Mutating a minibinder against a putative integron gene cassette protein

The target is a putative integron gene cassette protein from bacteria, possibly just one domain of it.

Target sequence: MPKIVVTPVFPILESVISRFYGQGALSPTRKHDDIWLEIEQSYELPDLRKILLELQALQSLDDNDLLNLWSKNSAYDFQAPIDARNFFKFFTRWIHSAVHVA

Starting binder: SIKRIDIDPDGLEEVGSEFIEENNFSSADEAVEAFYRYLEEEYGITREELAPYPQFIKRLIYRLYEEKLARQ

Predicted structure:
Amino acid sequence: MPKIVVTPVFPILESVISRFYGQGALSPTRKHDDIWLEIEQSYELPDLRKILLELQALQSLDDNDLLNLWSKNSAYDFQAPIDARNFFKFFTRWIHSAVHVA
Amino acid sequence: SIKRIDIDPDGLEEVGSEFIEENNFSSADEAVEAFYRYLEEEYGITREELAPYPQFIKRLIYRLYEEKLARQ
């Protein structure tokens, strides 16, 4: 008997994380929002909207799933789950602002 | 006494909005510096705790400052 498993997927967001936080992308002097500015400047508005939709859906993940999503795509490690949660709250707000700026 | 809030974007938005409404500044940059002092003095939130997100703080305060000027 087949089971249908609905697993949330984040293909665009994972690609963004890999590109900007992956191996060889990090600089020790850059703050998170320096990177977020680069992300904002690297994508057209339709793609930023897709990133925002995935960030909004990401908010429903528990801490373990959130950390797994991050760690499999990033060379940067958070010290605690709350740090990752806070990072994504700020990142989501940043992208939301970028999408909705007239 | 020190007010306590969690460091998150909604809390910063609410506190920033009240801060900008209650004070006058000659520039947006002055408001940003005053906001860092306000957070430390009133909420015990240090610049070090906010250090990962300096442009977020600047954009927030610039927007609130400019919105206030537009209402005057």

All structures and effects on binding described here come from computation, not experiment.

What do the binder mutations A51F, F56L and R59Y do to affinity? In the starting design, A51 grazes target K31. F56 lies against target F90, R93 and W94 and hydrogen-bonds through its backbone to D33, while R59 forms a salt bridge with target E40 and rests on W94.

Prediction: They lower it. No reliable binding arrangement emerges, perhaps because an aromatic contact and a charge pair are disturbed together. Only improvements are carried forward, so the starting design remains the best design so far.

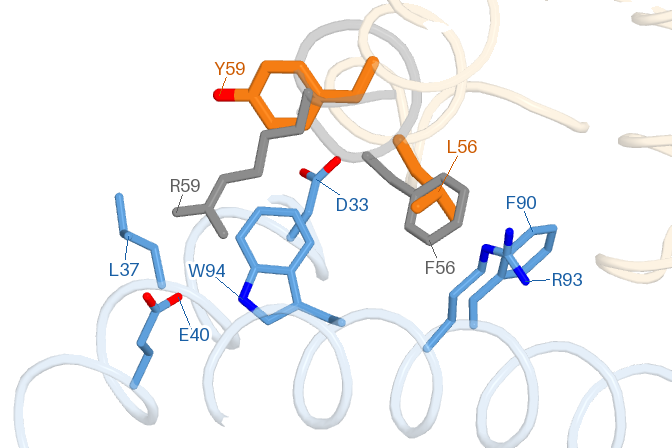
F56L and R59Y near target E40, F90, R93 and W94, with old side chains gray, new ones orange and target residues blue. Here and below, any dashes link polar atoms that lie close in one sampled model; the text goes by what most predictions agree on, which may be fewer bonds.

Is the variant with I2K, I57V and R63I better, worse or tied? None of the original residues makes lasting contact with the target.

Prediction: Far better, and it becomes the best design so far. I63 meets target V101, a plausible hydrophobic match, though the mutations share the credit. Binder Y53 gains target F87, and R59 adds hydrogen bonds to target S97 and the W94 backbone. Binder F56 loses target W94, and P52 loses a backbone hydrogen bond to target H32.

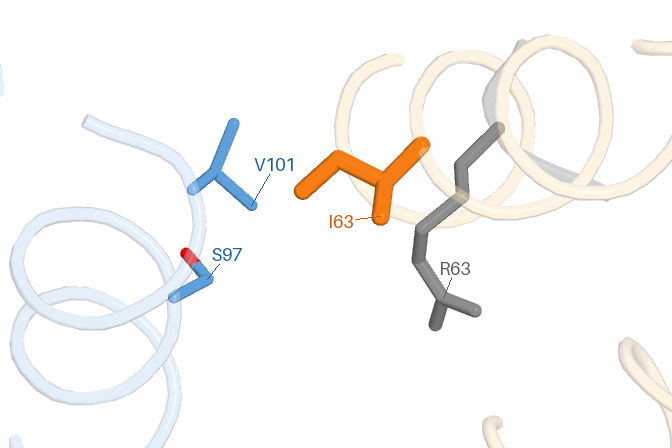
R63I beside target S97 and V101.

How do P52S, Q55R, R59I and I63N affect affinity? P52 brushes target K31 and H32. Q55 hydrogen-bonds to target D33 and D34 and touches W94. R59 engages target E40, W94 and S97, and I63 meets target V101.

Prediction: They lower it sharply, and the complex cannot be modelled with confidence. Isoleucine cannot supply arginine's charge or side-chain hydrogen bonds, and polar asparagine probably suits target V101 poorly.

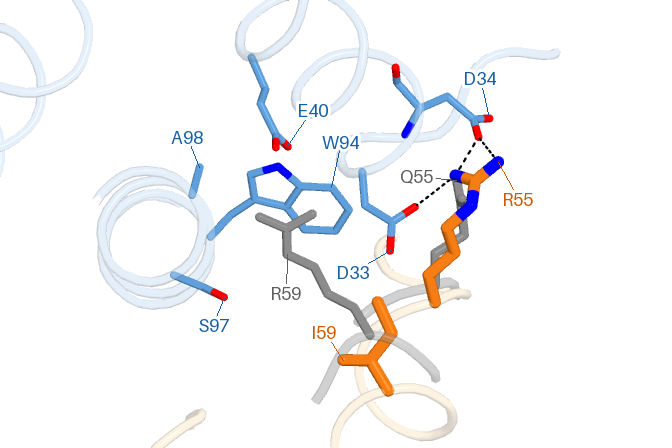
Q55R and R59I near target D33, D34, E40 and W94.

How does the variant with I7V and Y38F fare against the best design so far? I7 skims target F90, while Y38 has no regular target partner.

Prediction: About equally, so neither mutation is kept. V7 still skims target F90, and F38 stays out of the interface. These small trims appear to remove nothing the interface needs.

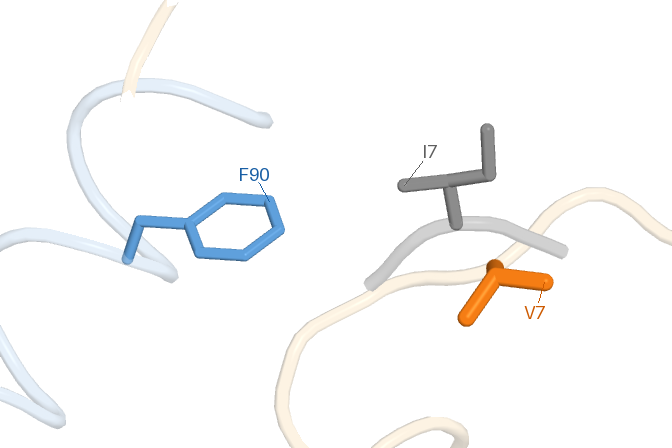
I7V beside target F90.

What do P9A, E13R and P54Y do to affinity? P9 nestles against target K89, F90 and R93, E13 forms a salt bridge with target R93, and P54 rests on target K31.

Prediction: They lower it greatly, leaving the binder's placement uncertain. R13 would put a positive charge beside target R93, and replacing the prolines may loosen the local backbone.

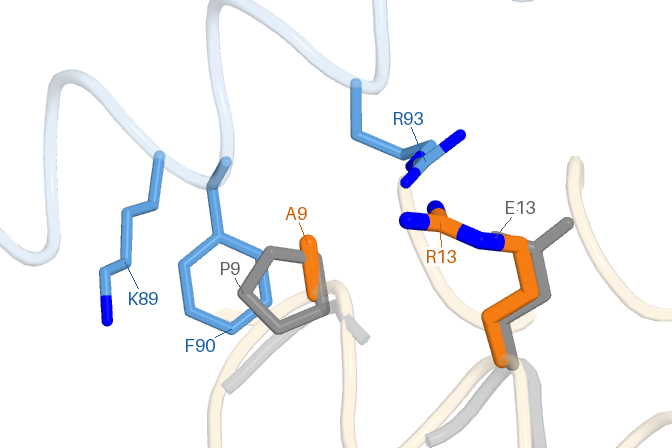
P9A and E13R, overlaid on the earlier pose, near target K89, F90 and R93.

Is the variant with D8N, P9D and E13K better, worse or tied? D8 lightly touches target F90, P9 contacts target K89, F90 and R93, and E13 pairs with target R93.

Prediction: Far worse, with no dependable model of the complex. Lysine again reverses the charge facing target R93. Aspartate at 9 might suit the nearby positive charges, but probably makes a poor neighbour for the ring of target F90.

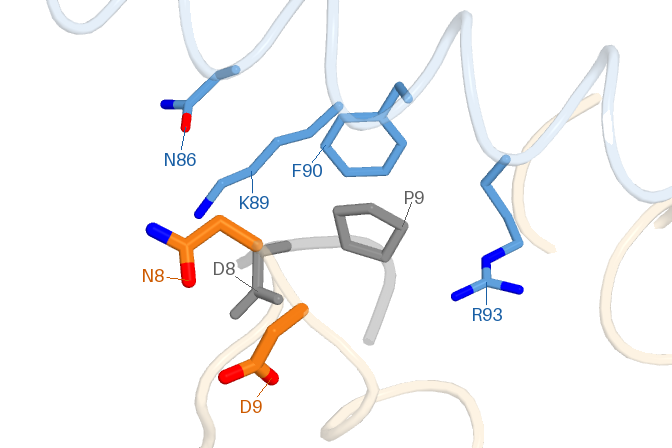
P9D and D8N, overlaid on the earlier pose, near target K89, F90 and R93.

How do Q55R, R59G and I63S affect affinity? Q55 contacts target D33, D34 and W94, R59 reaches target E40, W94 and S97, and I63 lies against target V101.

Prediction: They lower it sharply. R55 keeps its contact with target D33 and W94 and forms a salt bridge with D34, and binder D8 gains one with target K89. However, G59 and S63 lose hold of the target, and binder Y53 leaves target F87. The new charge pairs apparently cannot compensate, and glycine may also weaken the binder's third helix.

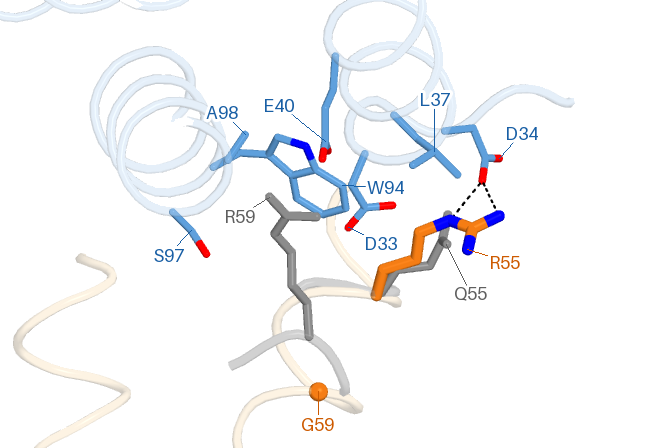
Q55R and R59G near target D33, D34, E40 and W94.

How does the variant with L12H and R59Q fare? L12 sits against target F90, and R59 pairs with target E40 while hydrogen-bonding to S97 and the W94 backbone.

Prediction: It fares far worse, and no trustworthy pose is found. Glutamine can form hydrogen bonds but no salt bridge, and histidine brings polarity to a hydrophobic contact. Either could be responsible.

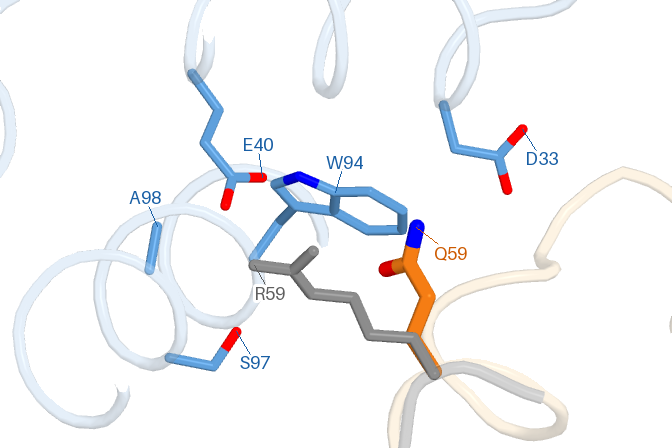
R59Q, overlaid on the earlier pose, near target E40, W94 and S97.

What do I7V, S17T, Y36W and E66R do to affinity? I7 grazes target F90, while binder S17, Y36 and E66 have no consistent target contacts.

Prediction: They raise it, and all are carried forward. V7 still grazes target F90, and the other new residues stay off the interface. Binder L50 gains target F90 and P52 regains its bond to target H32, while Q55 loses target W94. Since I7V appeared in a tie earlier, the other mutations may be helping indirectly, by adjusting the fold.

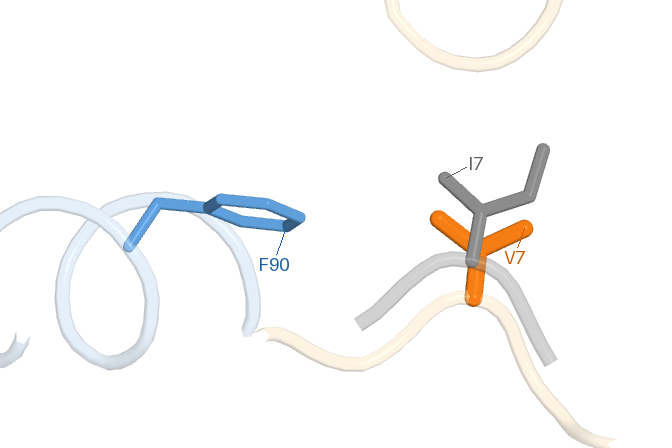
I7V next to target F90.

Is the variant with E13D, Y53V, P54D and F56M better, worse or tied? E13 pairs with target R93. Y53 fits among target H32, W36, F87 and F90 and hydrogen-bonds to the F87 backbone. P54 touches target K31 and D33, and F56 contacts target D33, F90 and R93.

Prediction: Far worse, and the binder cannot be placed reliably. Removing both rings probably leaves the target's aromatic patch poorly filled, and D54 may repel target D33.

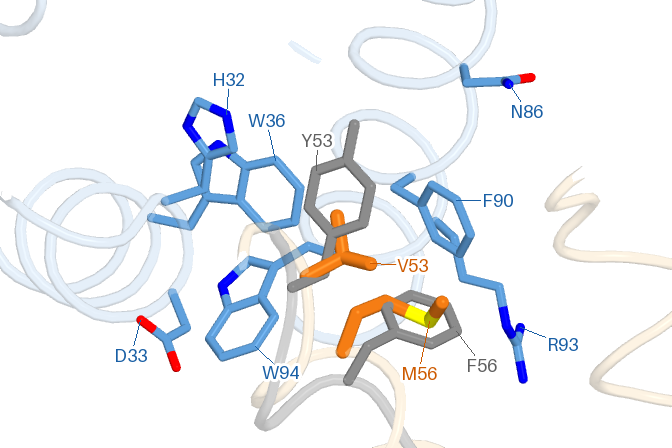
F56M and Y53V near target H32, W36, F90 and R93.

How do V7K, L12I, E13P and L60Y affect affinity? V7 brushes target F90, and L12 rests against it. E13 pairs with target R93, while L60 has no stable target contact.

Prediction: They lower it greatly. Y60 touches target R93 and hydrogen-bonds to its backbone, but K7, I12 and P13 all disengage, and binder L50 and P52 lose contacts too. Proline may distort the binder's first helix as well as removing a salt bridge.

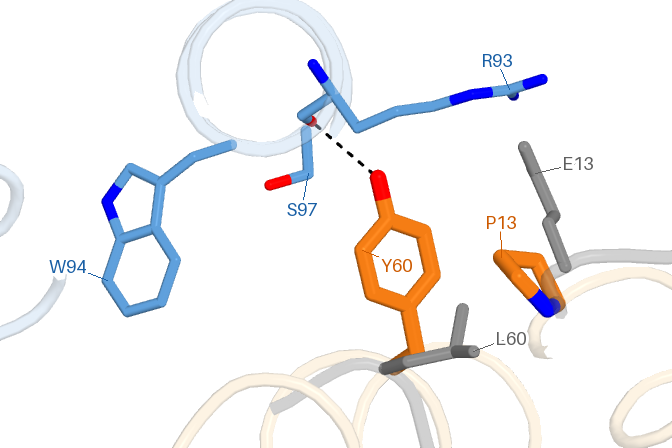
L60Y and E13P near target R93, W94 and S97.

How does the variant with D6N and E49A fare? Both original residues are acidic, lie in binder loops and lack lasting target contacts.

Prediction: It fares better and becomes the best design so far. Neither new residue engages the target, and the hydrogen bonds from binder P52 to target H32 and from binder R59 to target S97 disappear. The contacts do not explain the gain, though reduced negative charge may contribute.

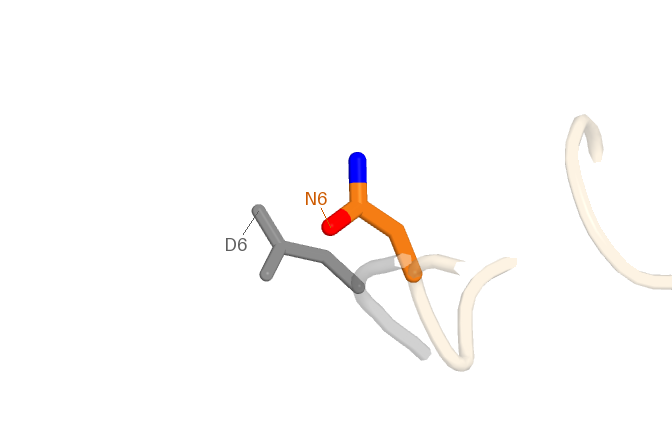
D6N, with no target residue close enough to be drawn.

What do R4Y, V15A and E22R do to affinity? R4 lies in a binder loop, V15 and E22 lie in its first helix, and none regularly touches the target.

Prediction: They lower it, and the contacts do not show why. The replacements stay off the interface, binder V7 settles against target F90, and R59 recovers its bond to target S97. The smaller A15 might weaken the binder's own packing.

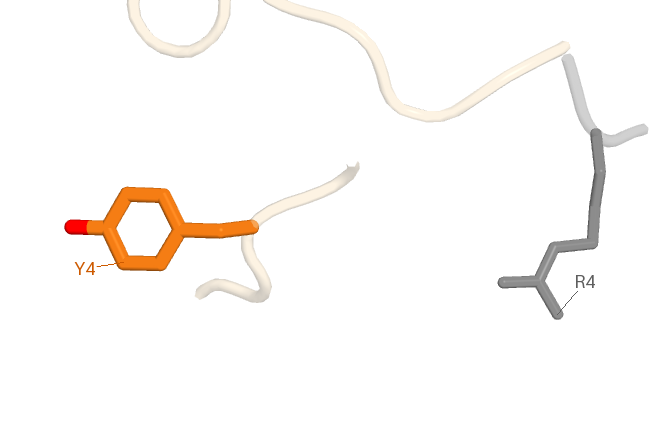
R4Y, with the old binder overlaid on the new pose and no target residue near enough to draw.

Is the variant with R59G and I63K better, worse or tied? R59 pairs with target E40, lies along W94 and hydrogen-bonds to its backbone. I63 meets target V101.

Prediction: Far worse. Neither replacement holds on to the target, and binder P9 loses target R93. Binder D8 pairs with target K89 and P52 bonds to target H32, but these gains seem unable to replace the lost grip of the third helix.

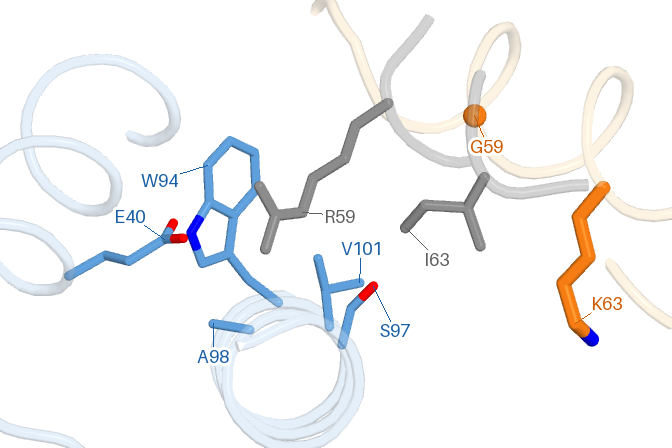
R59G and I63K near target E40, W94 and V101.

How do P52A and Y53Q affect affinity? P52 only skims target K31, H32 and D33, whereas Y53 nestles among target H32, W36, F87 and F90.

Prediction: They lower it sharply, and no convincing complex emerges. Glutamine lacks the broad ring that suits these aromatic neighbours, making it the likelier cause, although P52A could also alter the loop.

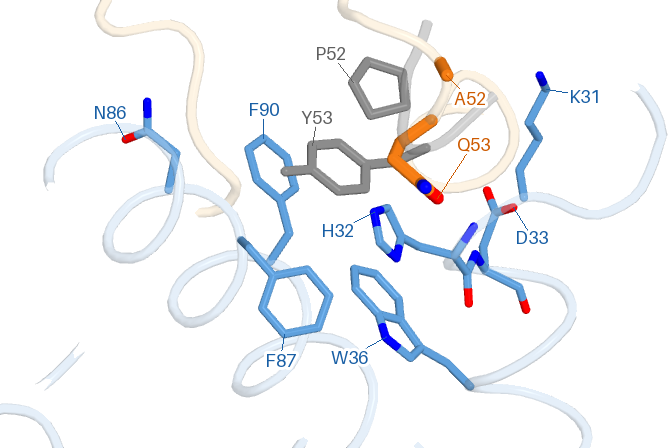
Y53Q and P52A, overlaid on the earlier pose, near target H32, W36, F87 and F90.

How does the variant with R59V and E67F fare? R59 engages target E40 and W94, and E67 makes glancing contact with target V101.

Prediction: It fares far worse, with the binding arrangement unresolved. Short, uncharged valine cannot pair with target E40, which probably outweighs anything phenylalanine could offer near V101.

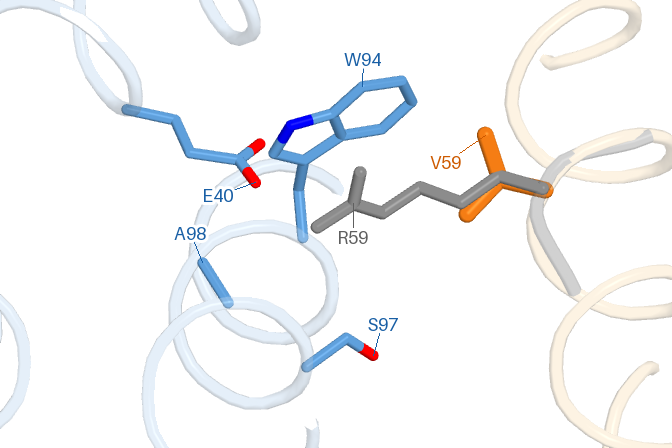
R59V, overlaid on the earlier pose, near target E40 and W94.

What do V7L, T46S and Q55L do to affinity? V7 grazes target F90, and T46 has no regular target partner. Q55 rests on target D33 and hydrogen-bonds to it through the binder's backbone.

Prediction: Nothing meaningful, so they are not kept. L7 still grazes target F90, L55 preserves the contacts with target D33, and binder D8 gains a salt bridge with target K89. A backbone bond does not require glutamine, which may explain why leucine is tolerated.

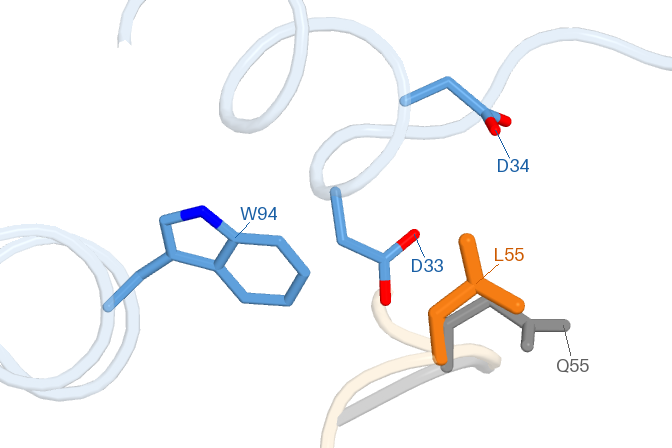
Q55L near target D33, D34 and W94.

Is the variant with D10P, Y53F and P54L better, worse or tied? D10 forms a salt bridge with target R93, Y53 contacts target H32, W36, F87 and F90, and P54 touches target K31 and D33.

Prediction: Far worse, with no reliable placement. Phenylalanine keeps the ring at 53, so the cause may be the missing hydroxyl, the lost charge at 10 or a backbone altered by the proline changes.

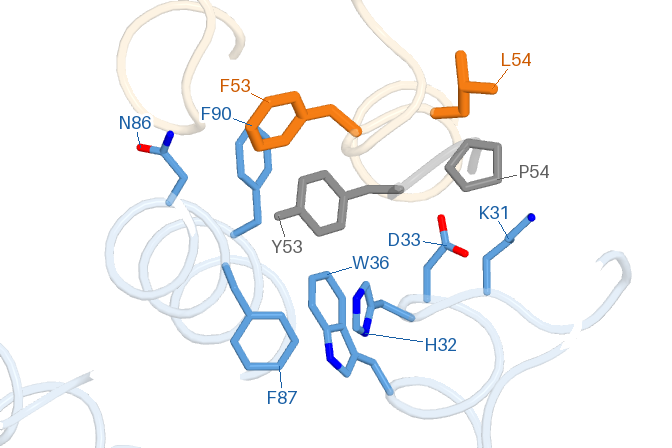
Y53F and P54L, overlaid on the earlier pose, near target K31, D33, W36 and F87.

How do E13I, P52A, F56E and R59L affect affinity? E13 pairs with target R93, and P52 brushes target K31, H32 and D33. F56 lies against target F90 and R93, and R59 engages target E40 and W94.

Prediction: They lower it greatly, and the binder adopts a different pose. I13 touches target R93, while A52 makes no lasting contact. E56 hydrogen-bonds to target H32 and meets W36 and F90, and L59 rests on target D33, W36 and W94. These contacts seem a poor exchange for the lost salt bridges and aromatic ring.

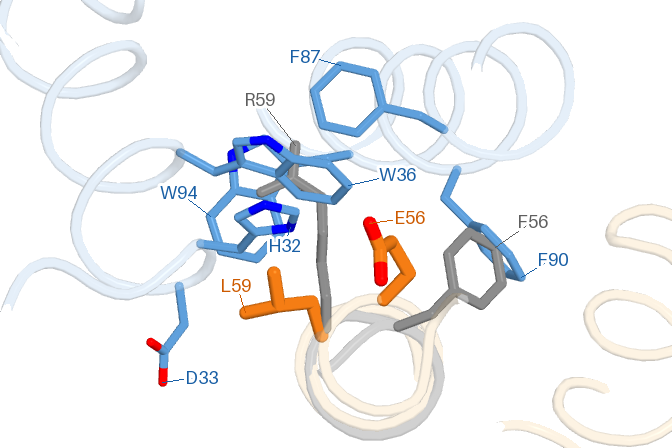
R59L and F56E near target H32, W36, F90 and W94, with the old binder overlaid on the new pose.

The best design overall is the D6N and E49A variant, which also carries I2K, I7V, S17T, Y36W, I57V, R63I and E66R. It is predicted to bind far better than the start, with a confidently modelled interface.

Final binder: SKKRINVDPDGLEEVGTEFIEENNFSSADEAVEAFWRYLEEEYGITREALAPYPQFVKRLIYILYREKLARQ

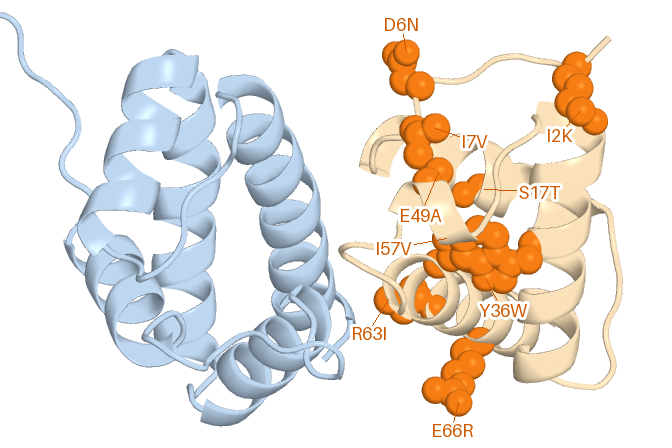
The whole final complex, with the target pale blue, the binder pale orange and side chains that differ from the start as orange spheres.

The predictions favor covering the target's aromatic patch with hydrophobic side chains. Binder Y53 sits among target H32, W36, F87 and F90, while binder P9, L12, L50 and F56 gather around target F90. They also favor acidic residues at binder 10 and 13 facing target R93, arginine at 59 for target E40 and W94, and a hydrophobic residue such as isoleucine at 63 for target V101. Binder P54 rests on target K31 and D33. Position 55 bonds to target D33 through its backbone and accepts glutamine or leucine, and position 7 accepts isoleucine, valine or leucine.

The predictions discourage positive charge at binder 13, loss of the rings at 53 and 56, polar residues at 63 and replacement of R59, even when new contacts appear elsewhere. Because the mutations always came in groups, each of these preferences is an inference from the overall pattern.